Designing a minibinder against a MerR family transcriptional regulator

The target was a MerR family transcriptional regulator from Actinomycetes: MRIGELSKATGVSSRALRYYEQQGLLRSERRPNGYREYAPESAEVVAFVQDMFHAGLSSDVIRDILPCAGDEHPRGDCAELLTRVRQIRDELVRQEHRIAERRRRLDAYLAYGYGARQLPAHAGAVR

The starting design was a minibinder of 66 residues: PPANRADAFFRAYGLIRSFQLRRRRNGEGGDADFERVVRRARRIMRRFMSRSRAEALLELLIAILQ

The predicted pose of the binder on its target:
Amino acid sequence: MRIGELSKATGVSSRALRYYEQQGLLRSERRPNGYREYAPESAEVVAFVQDMFHAGLSSDVIRDILPCAGDEHPRGDCAELLTRVRQIRDELVRQEHRIAERRRRLDAYLAYGYGARQLPAHAGAVR
Amino acid sequence: PPANRADAFFRAYGLIRSFQLRRRRNGEGGDADFERVVRRARRIMRRFMSRSRAEALLELLIAILQ
């Protein structure tokens, strides 16, 4: 597919897709007419890269993870990468706990009421 | 079917991602269903990579797709 089709399929701008390619996170093949084409699998790669950026991973880390997932890479590098991935997972777990604690404190405040006896049970309707 | 390690990884990723999207949208799927999806994802990856690599990549996927 062409870059415009990949952009539409993933919701990622063509500018971001070119950035991913520049960073070595996405590959294209050149056609004889000079246009870039992306394999159908590229949409899943883009979605994965976007999820990793959303999780707060840097392009350097993502670039190191992709070879371990793929066929390109040497055995030794994956051990250090796996340690780094575990560190990132542990940081995310700590963040999750901090957010949950904040929410619990707000829930307690809303239930207790600062000068109010009660708050409506559905004041924080779920989206 | 997967042809190589990268293909296996992205199929496993797609399984977990699809499950989490359905769970967020519909409230559909419990812990037992998620465990089945993870087992299937693990099996797919283990055809092409070691247990330790498959487990580390699964840990990553579960964490980022949370």

All structures and binding effects described here were predicted by computation, and none was measured.

Trial 1 made two swaps in the binder, tyrosine 13 to arginine and leucine 65 to phenylalanine, and ranked far better than the start. On helix 1, Arg13 lay against the target's Ala47 and Phe48 as the tyrosine had, but replaced a hydrogen bond to Asp51 with a salt bridge, while the binder's Arg17 lost its own bridge there. On helix 3, Phe65 packed against the same aspartate, which the leucine had only grazed. Either swap could have supplied the gain, and both went into the best design so far, the incumbent.

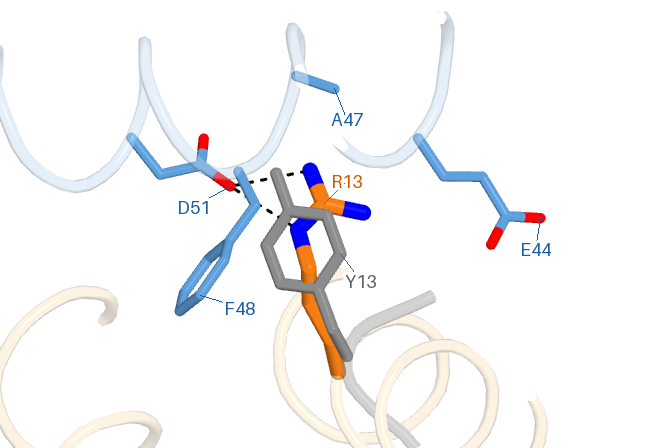
Tyrosine 13 to arginine, with the old side chain gray, the new one orange, and the target's Glu44, Ala47, Phe48 and Asp51 blue. Each close-up shows one of several predicted models, with close polar atoms joined by dashes; the text follows the consensus of the predictions, so the two can differ.

Trial 2, arginine 5 to proline, was predicted to be beneficial. Near the start of helix 1, the arginine had hydrogen-bonded to the backbone of the target's Asp71 and Glu72. The proline simply rested against Glu72, and the binder's Leu57 picked up a contact with the target's Cys68. Proline often suits the first turn of a helix, so local rigidity may have outweighed the lost bonds. Pro5 was carried forward.

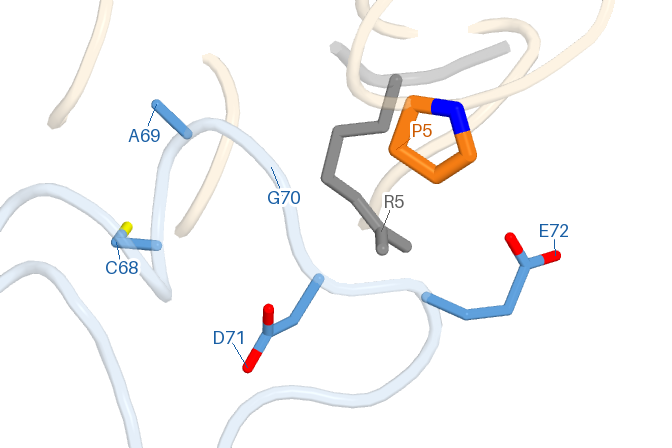
Arginine 5 to proline, beside the target's stretch from Cys68 to Glu72.

Trial 3 took leucine 57 to alanine, for a large predicted loss. From helix 3, the leucine had packed against the target's Cys68 and Ala69, and without it the binder could not be placed reliably. A lone methyl group was probably too short to fill that nonpolar space, and the incumbent kept its leucine.

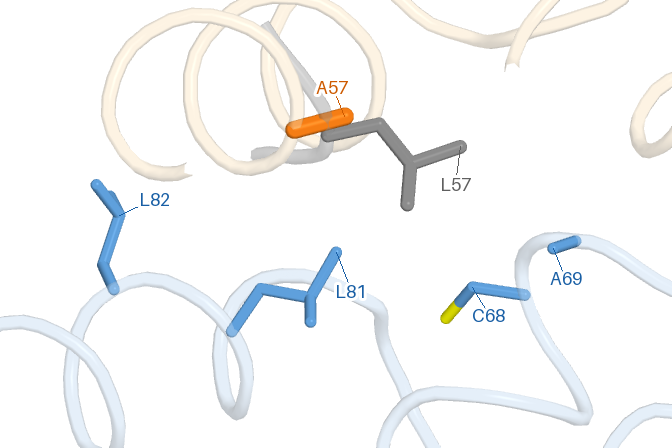
Leucine 57 to alanine, with the target's Cys68, Ala69, Leu81 and Leu82.

In trial 4, arginine 53 to leucine ranked far worse than the incumbent. This helix 3 arginine had donated hydrogen bonds to the backbone of the target's Cys68 and Asp71 while lying against Cys68, Pro74 and Cys78. The variant gave no dependable model of the complex. A leucine side chain offers nothing to backbone carbonyls, which suggested that this site needed a polar tip as well as packing.

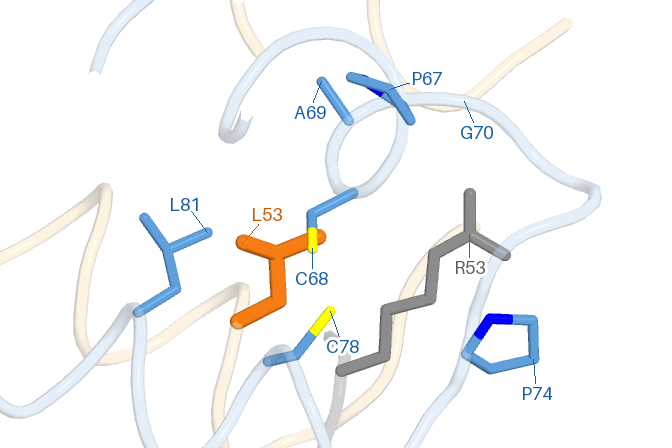
Arginine 53 to leucine, among target residues including Cys68, Pro74 and Cys78.

Trial 5 changed leucine 60 to phenylalanine, and the result was expected to be a much weaker binder. The leucine, also on helix 3, had sat among the target's Phe48, Ile65 and Val85. The ring kept those neighbours and reached further, to Met52 and Leu57 of the target. The added contacts did not explain the loss, though a rigid ring may have fitted this hydrophobic patch less comfortably than a branched chain.

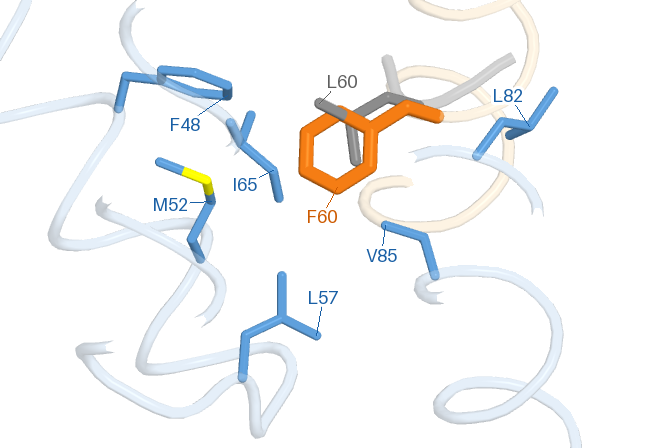
Leucine 60 to phenylalanine, with the target's Phe48, Met52, Leu57, Ile65, Leu82 and Val85.

Trial 6, leucine 57 to tryptophan, was predicted to be strongly deleterious. The indole retained the target's Cys68 and Ala69 and spread onto Phe48, Ile65 and Leu81, while the binder's Leu60 lost touch with Phe48. The likely reading was crowding, with the bulky side chain intruding on space already served by its neighbour one helical turn away.

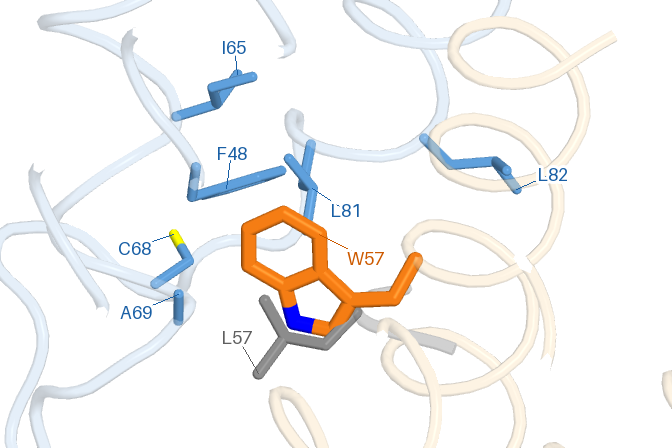
Leucine 57 to tryptophan, with the target's Phe48, Ile65, Cys68, Ala69, Leu81 and Leu82.

With phenylalanine 9 to tyrosine, trial 7 ranked far worse. The binder's Phe9, on helix 1, had contacted the target's Phe48 and Ala69, and the variant had no trustworthy bound arrangement. Since the only addition was a hydroxyl, the site presumably lacked either the room or a hydrogen-bonding partner for it.

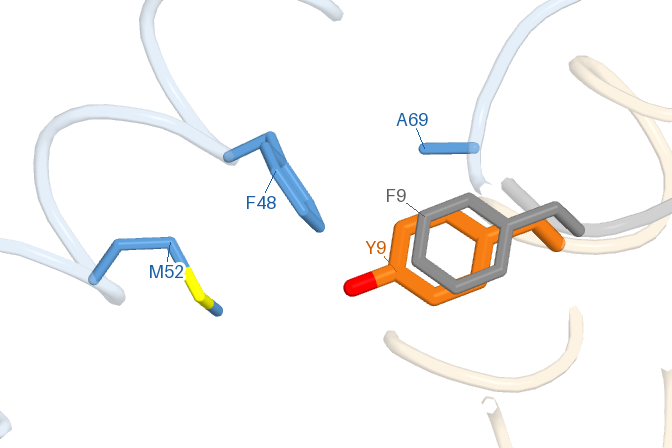
Phenylalanine 9 to tyrosine, near the target's Phe48, Met52 and Ala69.

Trial 8 swapped glutamine 20 to phenylalanine and gave a predicted gain. Neither side chain at this helix 1 position made a lasting contact with the target, and the one change elsewhere was that the binder's Leu60 came away from the target's Phe48. The contacts therefore did not account for the improvement, although an effect within the binder's own fold was possible. Phe20 joined the incumbent.

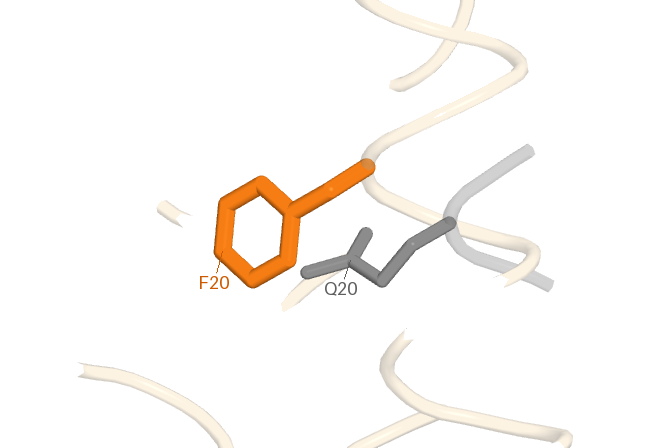
Glutamine 20 to phenylalanine, with no target residue near enough to be drawn.

Trial 9, arginine 13 to glycine, was expected to make a much weaker binder. It removed the side chain that had covered the target's Ala47 and Phe48 and paired with Asp51, and the binder's placement became uncertain. Glycine also tends to loosen helices, so the swap may have cost both an anchor and some of the structure around it.

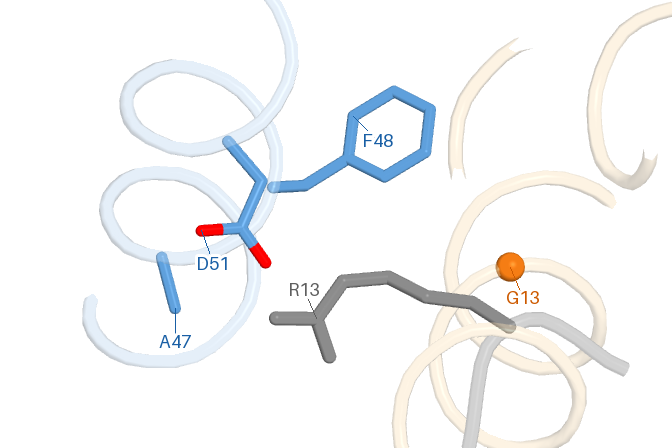
Arginine 13 to glycine, opposite the target's Ala47, Phe48 and Asp51.

In trial 10, leucine 57 to phenylalanine ranked far worse. The ring touched the same target residues as the incumbent's leucine, namely Cys68, Ala69 and Leu81. Elsewhere, Ser50 in a binder loop lost its hydrogen bond to the target's Asp77, and the binder's Glu59 met the target's Arg86, hinting at a shift in seating. Taken with alanine and tryptophan, this suggested a site closely matched to leucine in size and shape.

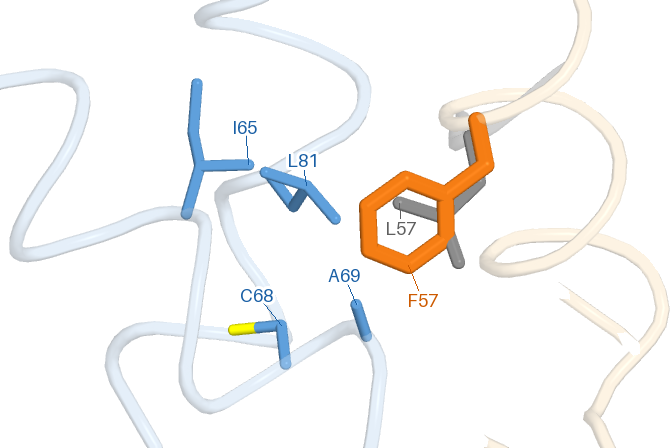
Leucine 57 to phenylalanine, with the target's Ile65, Cys68, Ala69 and Leu81.

Trial 11 combined arginine 13 to glutamate with methionine 49 to glycine, and the predicted loss was large. No convincing complex emerged. Glutamate would have put a negative charge beside the target's Asp51, where the arginine had formed a salt bridge, whereas the binder's Met49, in a loop, had only brushed the target's Ala69. Charge repulsion was the more obvious suspect, but the two swaps were not separated.

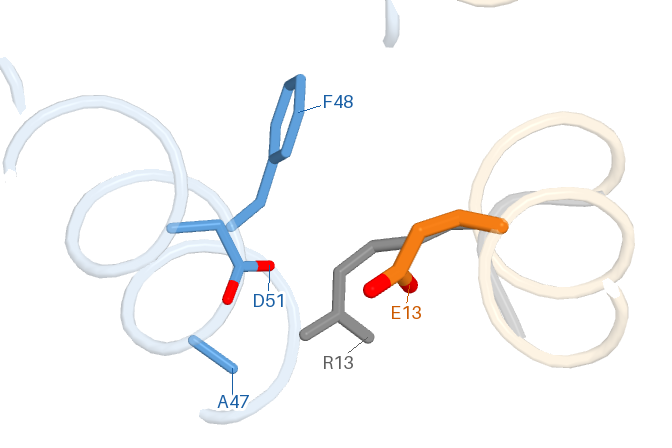
Arginine 13 to glutamate, with the variant laid onto the earlier design's pose beside the target's Ala47, Phe48 and Asp51.

Trial 12, alanine 63 to leucine, was predicted to be neutral. Toward the end of helix 3, the alanine had scarcely reached the target's Leu92. The leucine leaned on the target's Arg89 instead, while the bond between binder Ser50 and target Asp77 disappeared. There seemed to be room for a larger residue but no net reward, and the incumbent stayed as it was.

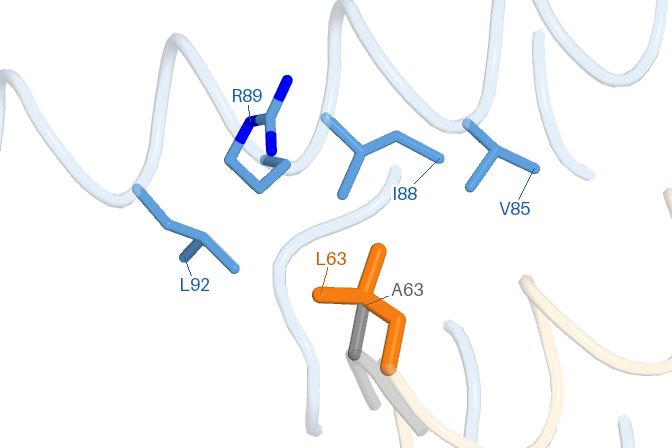
Alanine 63 to leucine, with the target's Val85, Ile88, Arg89 and Leu92.

Trial 13 paired arginine 13 to histidine with arginine 53 to tyrosine and ranked worse. His13 kept the packing on the target's Ala47 and Phe48 but only hydrogen-bonded to Asp51, leaving the salt bridge to the binder's Arg17. Tyr53 held the bond to the target's Cys68 backbone, lost the one to Asp71, and lay against Asp71, Pro74 and Leu82. The binder's Leu57 and Ser50 also lost contacts. Each replacement appeared to do part of an arginine's job, and the cost could not be divided between them.

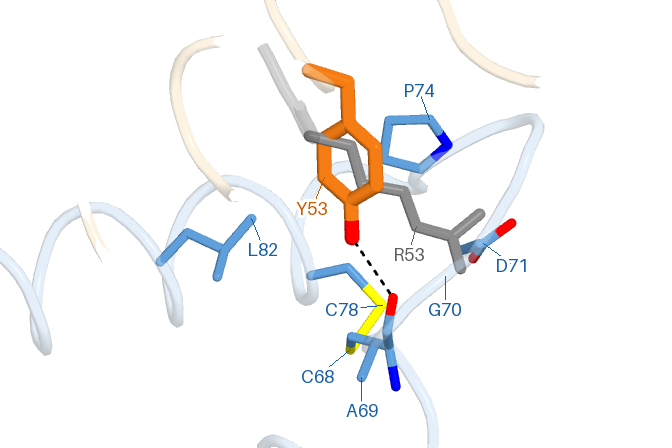
Arginine 53 to tyrosine, among target residues including Cys68, Asp71, Pro74 and Leu82.

Trial 14 changed arginine 13 to tryptophan, which was predicted to be strongly deleterious. The indole covered the target's Ala47, Phe48 and Asp51 and hydrogen-bonded to the aspartate, and the binder's Arg17 again took up the salt bridge. Apparently a bulky neutral donor, even with a charge supplied from the next turn, was no substitute for a flexible, positively charged side chain at position 13.

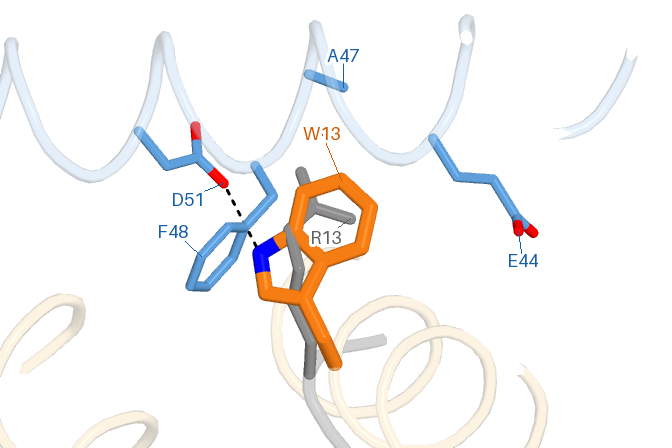
Arginine 13 to tryptophan, with the target's Glu44, Ala47, Phe48 and Asp51.

In trial 15, phenylalanine 65 to tyrosine ranked about level with the incumbent. The tyrosine stayed against the target's Asp51 and added a hydrogen bond to it. The binder's Arg17 also bridged to that aspartate, and its Ile64 gained contact with the target's Asp51 and Met52. These additions brought no predicted advantage, perhaps because the new polar interactions largely replaced ones with water. Phe65 was retained.

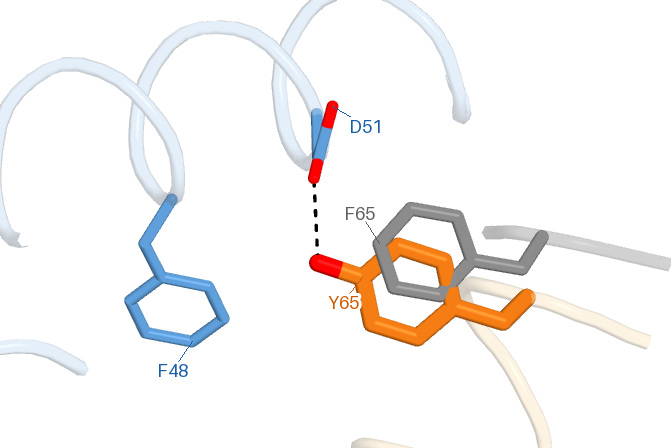
Phenylalanine 65 to tyrosine, beside the target's Phe48 and Asp51.

Trial 16 brought together phenylalanine 10 to methionine and arginine 13 to histidine, and was expected to be a far weaker binder. On helix 1, Met10 touched the target's Glu44, Val45 and Phe48, just as the ring had, and His13 again traded the Asp51 salt bridge for a hydrogen bond. The binder's Pro5, Ser50 and Ala56 lost contacts, while its Phe9 and Arg17 gained some. Methionine may have covered the target helix less firmly, but neither swap was tried alone.

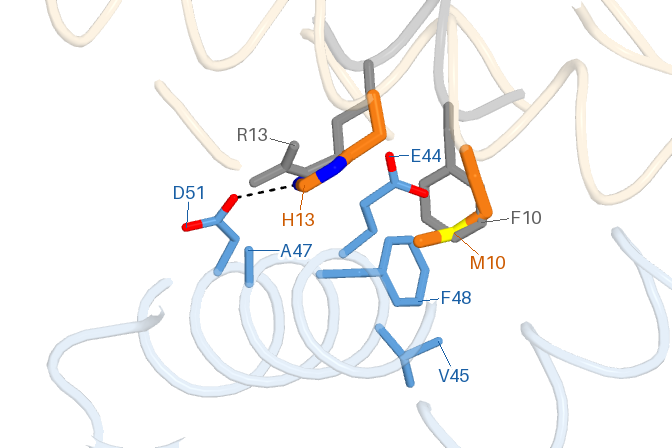
Phenylalanine 10 to methionine and arginine 13 to histidine, with the target's Glu44, Val45, Ala47, Phe48 and Asp51.

Trial 17, phenylalanine 10 to aspartate, produced a large predicted loss. With the ring gone from the target's Glu44, Val45 and Phe48, the binder found no well-defined position. A short carboxylate would have left nonpolar surface uncovered and brought a like charge near Glu44, and both effects plausibly contributed.

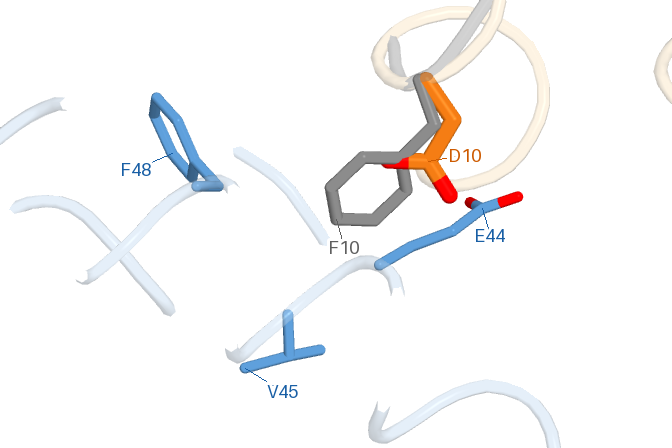
Phenylalanine 10 to aspartate, with the variant laid onto the earlier design's pose beside the target's Glu44, Val45 and Phe48.

Trial 18 joined phenylalanine 10 to alanine with alanine 63 to leucine and ranked far worse. The complex could not be modelled with any assurance. Because Leu63 alone had been neutral, the loss most likely came from removing the ring that lay on the target's Glu44, Val45 and Phe48. That implied a need for bulk at position 10, beyond merely avoiding a negative charge.

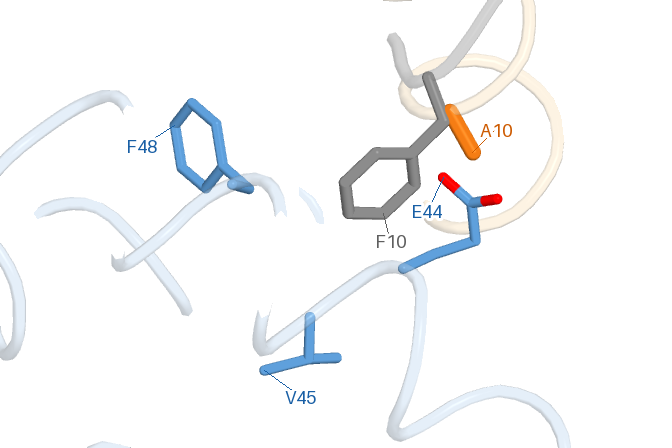
Phenylalanine 10 to alanine, with the target's Glu44, Val45 and Phe48.

Trial 19, alanine 56 to isoleucine, was predicted to be deleterious. The helix 3 alanine had nestled against the target's Leu81 and Leu82, whereas isoleucine met Cys78, Ala79 and Leu82. The binder's Leu57 parted from the target's Leu81, and its Ser50 from the target's Asp77, although the binder's Glu59 and Ile64 gained contacts. The branched side chain may have nudged the helix out of its close fit, and the swap was not kept.

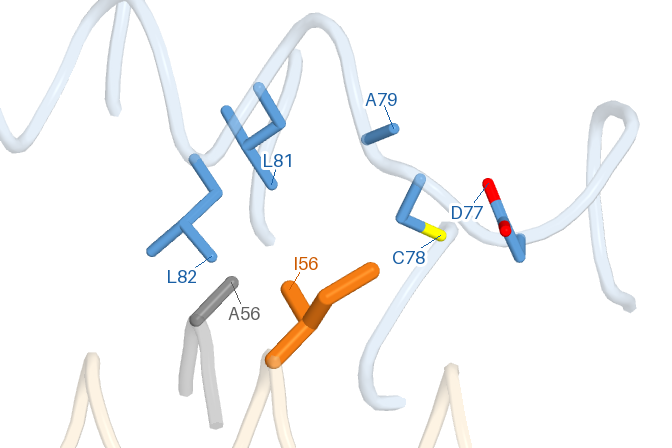
Alanine 56 to isoleucine, with the target's Asp77, Cys78, Ala79, Leu81 and Leu82.

The best design overall was the incumbent from trial 8, which carried arginine 5 to proline, tyrosine 13 to arginine, glutamine 20 to phenylalanine and leucine 65 to phenylalanine. It ranked far better than the start, and its interface was predicted with confidence.

Its sequence was: PPANPADAFFRARGLIRSFFLRRRRNGEGGDADFERVVRRARRIMRRFMSRSRAEALLELLIAIFQ

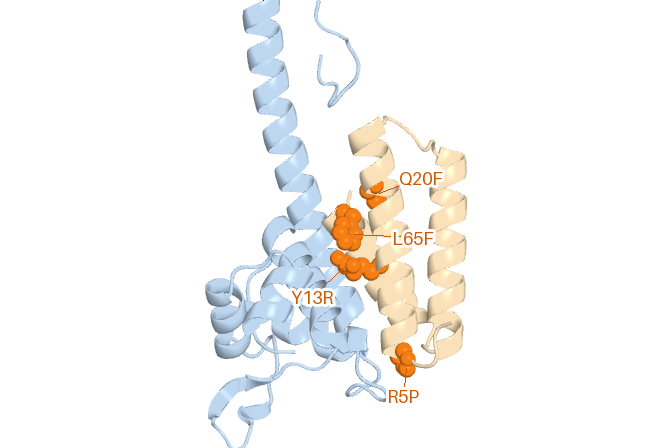
The whole final complex, with the target pale blue, the binder pale orange, and the side chains that differ from the start as orange spheres.

Against this target, the predictions favored a closely fitted hydrophobic centre built from binder helices 1 and 3. Helix 1 supplied phenylalanines at 9 and 10 around the target's Phe48. Helix 3 supplied a small alanine at 56 against the target's Leu81 and Leu82, a leucine at 57 against its Cys68, Ala69 and Leu81, and a leucine at 60 against its Ile65 and Val85. The binder's Ile64 also lay on the target's Phe48 and Ala55, but was never varied.

Flanking that centre, the predictions favored arginine at binder position 13, to pair with the target's Asp51, and at 53, to bond to the backbone of the target's Cys68 and Asp71. In the binder, Pro5 and Phe20 were also preferred, the latter for no reason visible at the interface. Position 65 accepted phenylalanine or tyrosine, and 63 alanine or leucine. The binder changes to avoid were giving up either arginine, adding a hydroxyl at 9, putting a small or acidic residue at 10, shrinking 57, and introducing aromatic rings at 57 or 60 or branched bulk at 56. Larger side chains often touched more of the target yet ranked worse, so the predictions appeared to favor matched shape and charge over extra contact.